# Recognition of MobA by a helical minibinder

The starting design was a 63-residue minibinder whose two helices lay against the molybdopterin-guanine dinucleotide biosynthesis protein MobA from Corynebacterium.

Target sequence: MSFPANTSVIVLAGGKSERMGHDKAQVKVDGIRLFDATVANIPPQCEVVAVSPFELGFSPQVCESPAYGGPVAGIAAAVPKCSGALIAIMAVDAPAAPTLLAPMAKALSQHDADAVVISDGSHRNPLCSLWHAQALRQALDRLDRTRDIAAKRLLDHAKVVVLQGNGAEQDYDTPEQLRSLGRISF

Starting design: MSRAERERERRRRQYREIFENLLARLRALRELLRSDPGRAEYYRSAIRYVRRALRAVARALRE

Folding the sequences together gives this model.
């Protein structure tokens, strides 16, 4: 396996869904939590840091205080727990996205860049990205605040390579999208 | 092959992949526990998590 072992993966595992009446951390597809499906796709040698206000039975787990400060606040809370030279940002909304980490690491190694960000052809997704750890810390330091900040703000002054996804980046945000994967429960 | 059978076959393949990936993760964590004892608490906690996740996936494969 050629994937660099010195990588930490932040898994954003939270977010209220008013339509389902539950936090995304609680969502199961055929009895399997979205979080568990996401972790299963992360290369096993990577360190994982989970972000959620709900106990996932996972360590290390952090949450921004107070909870529900948005993804940038969650990332900021998780970065101090990351020991890798590279830091990936992933979300349980796209449980297959971690399969893209190998090509992202290759792209990052081939360019003089701060980060690689996945595109679905229409939009870049900052929550599907791989960073040099120091560059991510600098991106966070440039922000006036981390709460209620659009994730795209992380990219504002970063040298970014955009990599086209292969479909693994597909997110599942609505009950209809989640039902396409199987039976939903909590 | 019917639509229902095709969908069930696809779901079983997905869950087999998840199971095998978690099993590979368990093996990697056990090796790290042996080779990097300075972080033993982290690896033991991660192993406990992976065992619970494997049970959940095994149950889903039976249903």
């Amino acid at each position: 396996m050629s994937f660099p072992a010195n990588t930490s993966v932040i898994v954003l595992a939270g977010g209220k869904s008013e339509r389902m009446g539950h936090d995304k951390a609680q969502v199961k597809v055929d009895g399997i939590r979205l979080f568990d499906a996401t972790v299963a796709n992360i290369p096993p040698q990577c360190e994982v840091v989970a972000v959620s206000p709900f106990e996932l039975g996972f360590s290390p787990q952090v949450c921004e205080s107070p909870a529900y400060g948005g993804p940038v606040a969650g990332i900021a809370a998780a970065v101090p727990k990351c020991s890798g030279a590279l830091i990936a940002i992933m979300a349980v909304d796209a449980p297959a996205a971690p399969t893209l980490l190998a090509p992202m690491a290759k792209a990052l190694s081939q360019h003089d860049a701060d980060a690689v960000v996945i595109s679905d052809g229409s939009h870049r997704n900052p929550l599907c990205s791989l960073w040099h750890a120091q560059a991510l810390r600098q991106a966070l330091d440039r922000l006036d605040r981390t709460r209620d900040i659009a994730a795209k703000r992380l990219l504002d002054h970063a040298k970014v390579v955009v990599l086209q996804g292969n479909g693994a980046e597909q997110d599942y945000d609505t009950p209809e999208q989640l039902r396409s994967l199987g039976r939903i429960s909590f | 092959m019917s639509r229902a059978e095709r969908e069930r076959e696809r779901r079983r393949r997905q869950y087999r992949e998840i199971f095998e990936n978690l099993l590979a993760r368990l093996r990697a964590l056990r090796e790290l526990l042996r080779s990097d004892p300075g972080r033993a608490e982290y690896y033991r906690s991660a192993i406990r998590y992976v065992r619970r996740a494997l049970r959940a996936v095994a149950r889903a494969l039976r249903e």

The binder's first helix ran from the target loop bearing Asp30 and Ile32, across helical Ala40, to Pro44. Its second helix covered target Phe35, Asp36 and Val39 and reached the loop from Gly57 to Pro60. All structures and binding changes described here were computed, not measured in a laboratory.

## 1. Y49F

Against the target, the Y49F variant was predicted to perform far worse than the starting design, which remained the current lead. Binder Tyr49, on the second helix, lay against target Phe35, Val39 and Phe58 while hydrogen-bonding to Asp36. Phenylalanine kept the nonpolar contacts but lost the bond, suggesting that the hydroxyl mattered greatly.

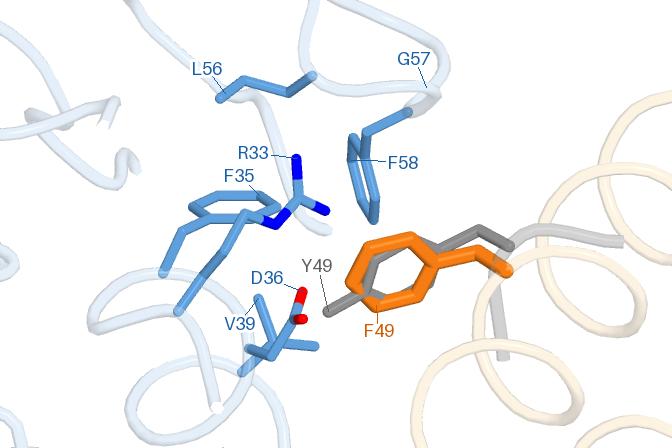
Y49F beside target Phe35, Asp36, Val39 and Phe58, with the old side chain gray, the new one orange and target residues blue. Only one of the repeated predictions is pictured each time, with dashes for its possible hydrogen bonds; the description keeps to bonds found in a majority of the models.

## 2. Q14Y

The predicted effect of Q14Y was neither stronger nor weaker binding, and the lead stood. On the first helix, glutamine had grazed target Leu181, and tyrosine only brushed target Ala37, apparently trading one marginal contact for another.

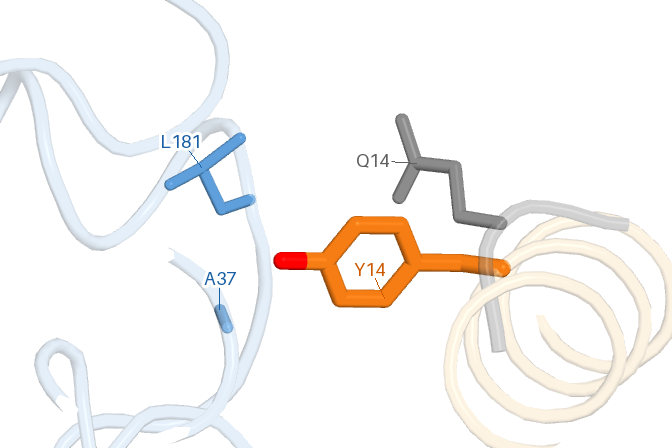
Q14Y with target Ala37 and Leu181.

## 3. L22D

For L22D, the computed call was worse than the current lead. Binder Leu22, on the first helix, rested on target Ala40, which the shorter aspartate scarcely reached. Binder Arg25 gained a hydrogen bond to the backbone of target Val39, but this seemingly did not offset placing a charge near a nonpolar methyl group.

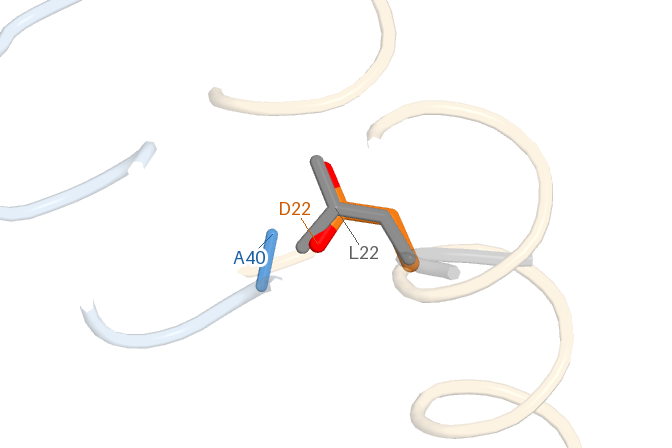
L22D with target Ala40.

## 4. R25Y

The R25Y variant performed far worse than the current lead in the prediction. Binder Arg25, on the first helix, had lain along target Val39 and Pro44 and hydrogen-bonded to the backbone of Ile42. With tyrosine, the binder could not be placed reliably. A rigid ring probably could not reproduce arginine's combination of a flexible stem and a hydrogen-donating tip.

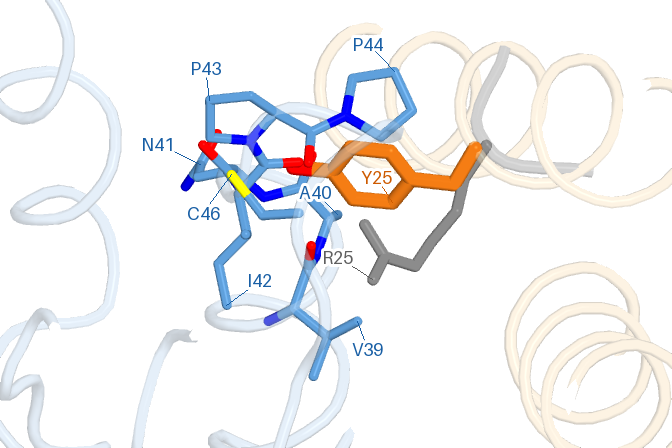
R25Y laid onto the earlier design's pose, near target Val39, Ile42 and Pro44.

## 5. N21D and Y49L

The expected effect of N21D with Y49L was much weaker binding. In the lead, first-helix Asn21 hydrogen-bonded to target Asn41 and the backbone of Ala40, while binder Tyr49 bonded to target Asp36. The variant had no dependable binding arrangement. Losing the tyrosine hydroxyl had already proved costly, but the shares of the two mutations could not be separated.

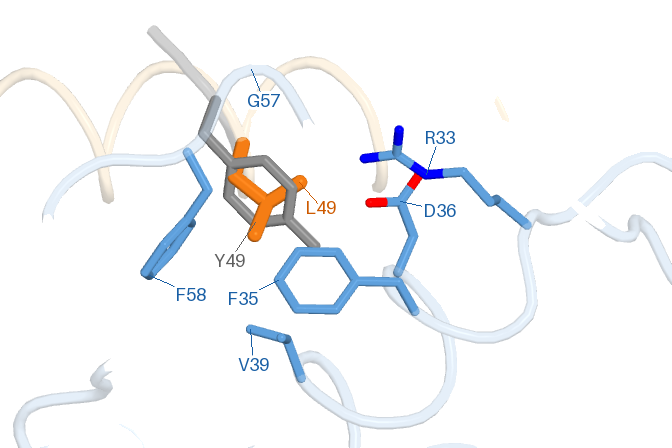
Y49L among target Phe35, Asp36, Val39 and Phe58.

## 6. L22K

For L22K, the modelled verdict was far worse than the current lead. Lysine replaced the leucine covering target Ala40, and no trustworthy complex emerged. Since charges of both signs had now fared poorly, this position appeared to prefer a nonpolar side chain.

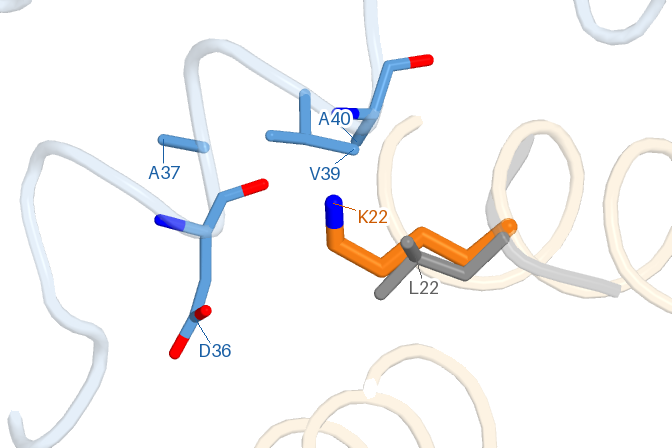
L22K superimposed on the earlier design's pose, near target Asp36, Ala37, Val39 and Ala40.

## 7. A24V

Against the target, the A24V variant was predicted to perform on par with the current lead, and it was not retained. Binder Ala24, on the first helix, had no consistent partner, whereas valine reached target Pro44. The added contact brought no evident benefit, perhaps because binder Arg25 and Ala28 already covered that proline.

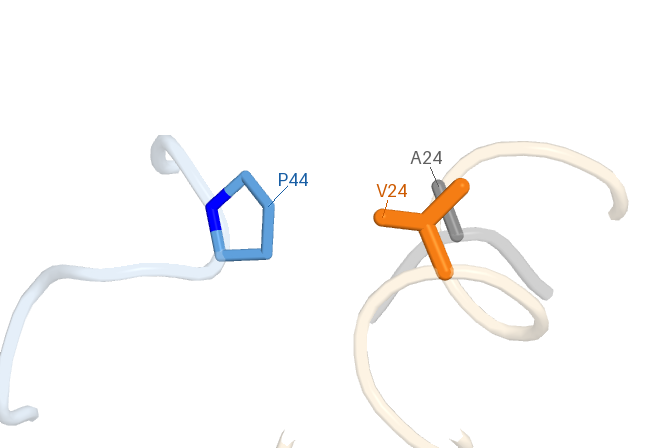
A24V with target Pro44.

## 8. A53Y

The predicted effect of A53Y was weaker binding. On the second helix, alanine had only skimmed target Asp36, while tyrosine spread over Ile32, Asp36 and Ala40. Binder Leu29 and Leu32 gained contact with target Pro44, but binder Asn21 and Leu22 no longer rested on target Ala40. Binder Arg25 also exchanged its packing against target Val39 for a backbone hydrogen bond. The bulky ring probably made its contacts by displacing the first helix.

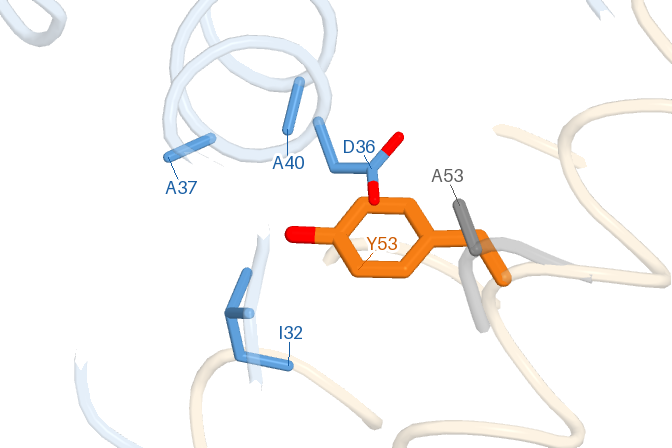
A53Y with target Ile32, Asp36, Ala37 and Ala40.

## 9. Y15E and Y42F

For Y15E with Y42F, the computed call was no difference, leaving the lead unchanged. First-helix Tyr15 had hydrogen-bonded to target Asp30; glutamate put a like charge beside that residue but still touched target Ile32. Second-helix Tyr42 had contacted target Pro60 and bonded to the backbone of Val48; phenylalanine leaned on target Glu47 instead. These seemingly unfavorable changes did not explain the even result, which suggested that neither hydroxyl was essential.

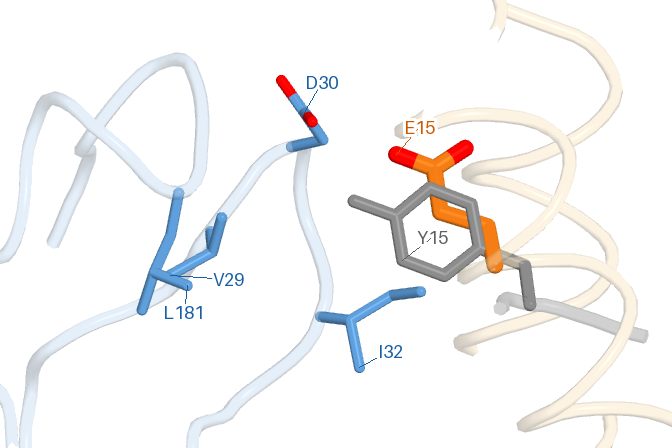
Y15E with target Val29, Asp30, Ile32 and Leu181.

## 10. N21I

The N21I variant was predicted to perform far worse than the current lead. Isoleucine's side chain could not make the hydrogen bonds that binder Asn21 had formed with target Ala40 and Asn41, and it branches close to the helix backbone. That shape may have fitted poorly, but without a credible bound structure the cause remained uncertain.

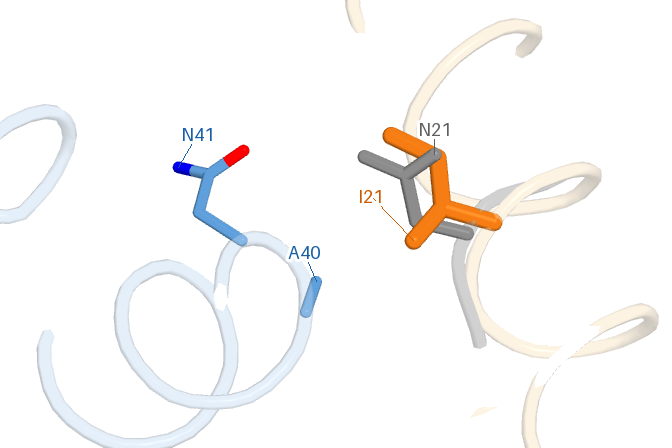
N21I with target Ala40 and Asn41.

## 11. Q14Y and A46Q

The expected effect of Q14Y with A46Q was stronger binding, and this variant became the current lead. Second-helix Ala46 had made no lasting contact, whereas glutamine lay against target Phe58 and hydrogen-bonded to the backbone of Ser59. Binder position 14 shifted from grazing target Leu181 to covering Val29 and Asp30. Binder Arg11 also met target Asp30, while binder Tyr15 lost a hydrogen bond to it and binder Ala60 left target Ile32.

Because Q14Y alone had been neutral, the gain probably required A46Q, whose longer polar side chain could reach the target's backbone. Whether it also needed the tyrosine was untested.

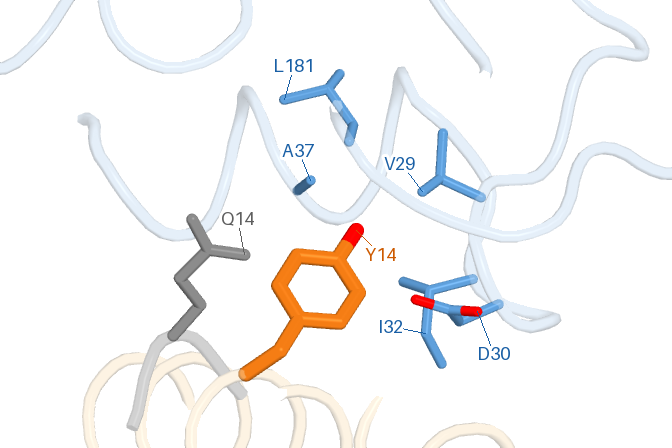
Q14Y with target Val29, Asp30 and Leu181.

## 12. Y15V

For Y15V, the modelled verdict was better, and the mutation joined Q14Y and A46Q in the current lead. Binder Tyr15 had touched target Asp30 and Ile32 and bonded to the Asp30 backbone. Valine kept only the Ile32 contact, and binder Arg11 gained a bond to that backbone. A compact nonpolar group apparently sufficed against the isoleucine and may have left the arginine more room.

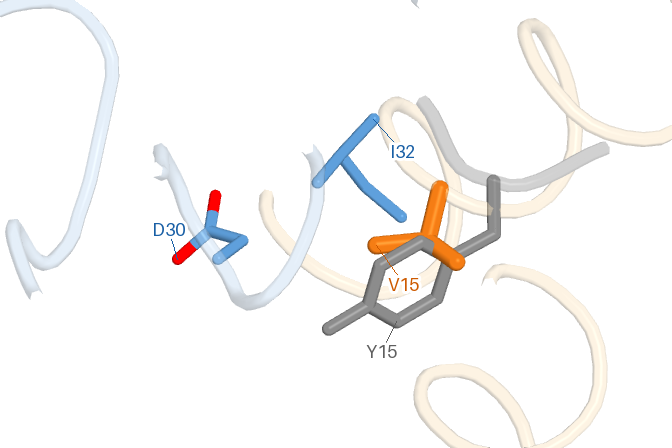
Y15V with target Asp30 and Ile32.

## 13. Y42R and V57H

Against the target, the variant combining Y42R and V57H was predicted to perform worse than the current lead. Binder Tyr42 had bonded to the backbones of target Cys46 and Val48 and touched Glu47 and Pro60. Arginine kept only the Glu47 contact and bonded to the backbone of target Gln45.

Further along the second helix, histidine preserved valine's contact with target Ile32 and added hydrogen bonds to Asp36 and the Gly31 backbone. However, binder Arg11 and Ser45 lost their bonds to the backbones of target Asp30 and Ser59, respectively. The new bonds seemingly failed to repay these losses, though neither mutation could be blamed individually.

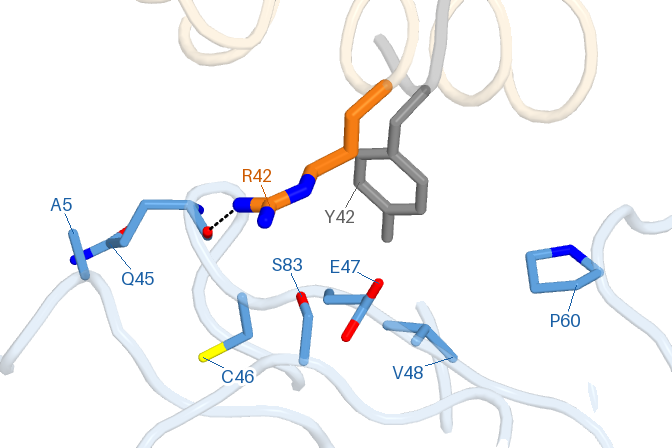
Y42R with target Gln45, Cys46, Glu47, Val48 and Pro60.

## 14. Y14M and R39W

Y14M with R39W was predicted to leave binding neither stronger nor weaker, and neither mutation was kept. Methionine moved binder position 14 from target Asp30 to Leu181. In the binder's loop, tryptophan exchanged arginine's bond to the backbone of target Gln45 for contact with Glu47 and Ser83. Binder Arg11 lost its bond to the backbone of target Asp30. Gains and losses at the two ends of the interface may have balanced.

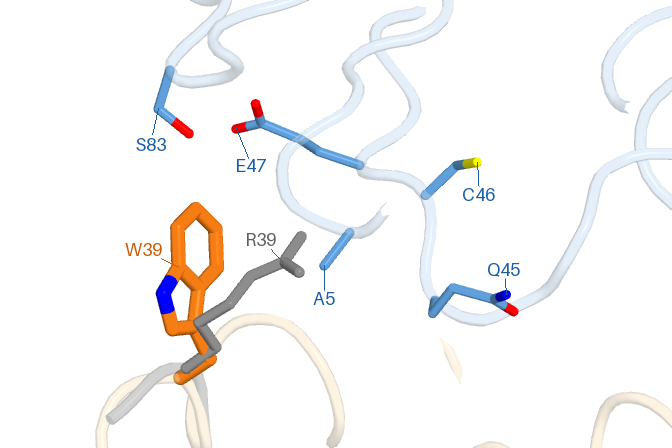
R39W with target Gln45, Glu47 and Ser83.

## 15. N21L

For N21L, the computed call was better, making this variant the current lead. In the preceding lead, binder Asn21 had only brushed target Ala40 and Asn41. Leucine settled against Ala40, although binder Arg11 lost a salt bridge to target Asp30.

Leucine suits a helix better than isoleucine and branches farther from the backbone, which might explain the contrast with N21I. The backgrounds also differed, however: isoleucine had replaced a hydrogen-bonded asparagine, whereas leucine replaced one that was largely disengaged.

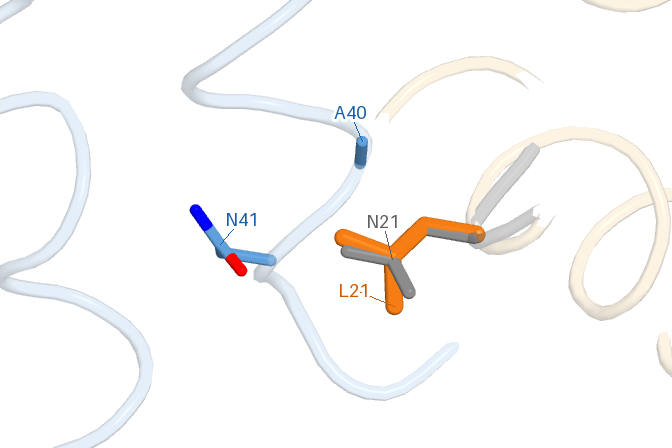
N21L with target Ala40 and Asn41.

## The final design and the preferences of MobA

The best design carried Q14Y, Y15V, N21L and A46Q. It was predicted to be far better than the starting design, with a confidently modelled interface.

Final design: MSRAERERERRRRYVREIFELLLARLRALRELLRSDPGRAEYYRSQIRYVRRALRAVARALRE

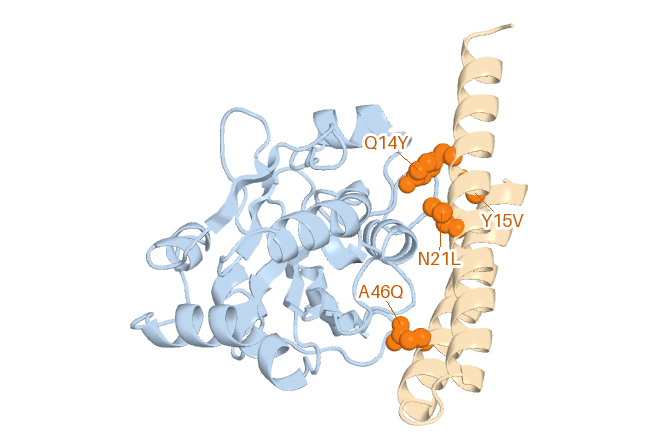
The whole final complex, with the target pale blue, the binder pale orange and side chains that differ from the start as orange spheres.

The predictions favored two binder anchors that combined packing with hydrogen bonding. Tyr49 joined the target's nonpolar Phe35, Val39 and Phe58 patch to Asp36, and Arg25 lay beside target Pro44 while bonding to the backbones of Val39 and Ile42. Around these, the favored binder residues were leucines at 21 and 22 over target Ala40, a compact valine at 15 against target Ile32, and, in combination with Tyr14, glutamine at 46 reaching the backbone of target Ser59.

The predictions argued against removing the hydroxyl at binder position 49, or introducing tyrosine at 25, charge at 22 or a bulky ring at 53. Isoleucine at 21 in the starting design and the pairing of Arg42 with His57 were also disfavored. Added contact alone did not ensure improvement, particularly where it disturbed existing interactions.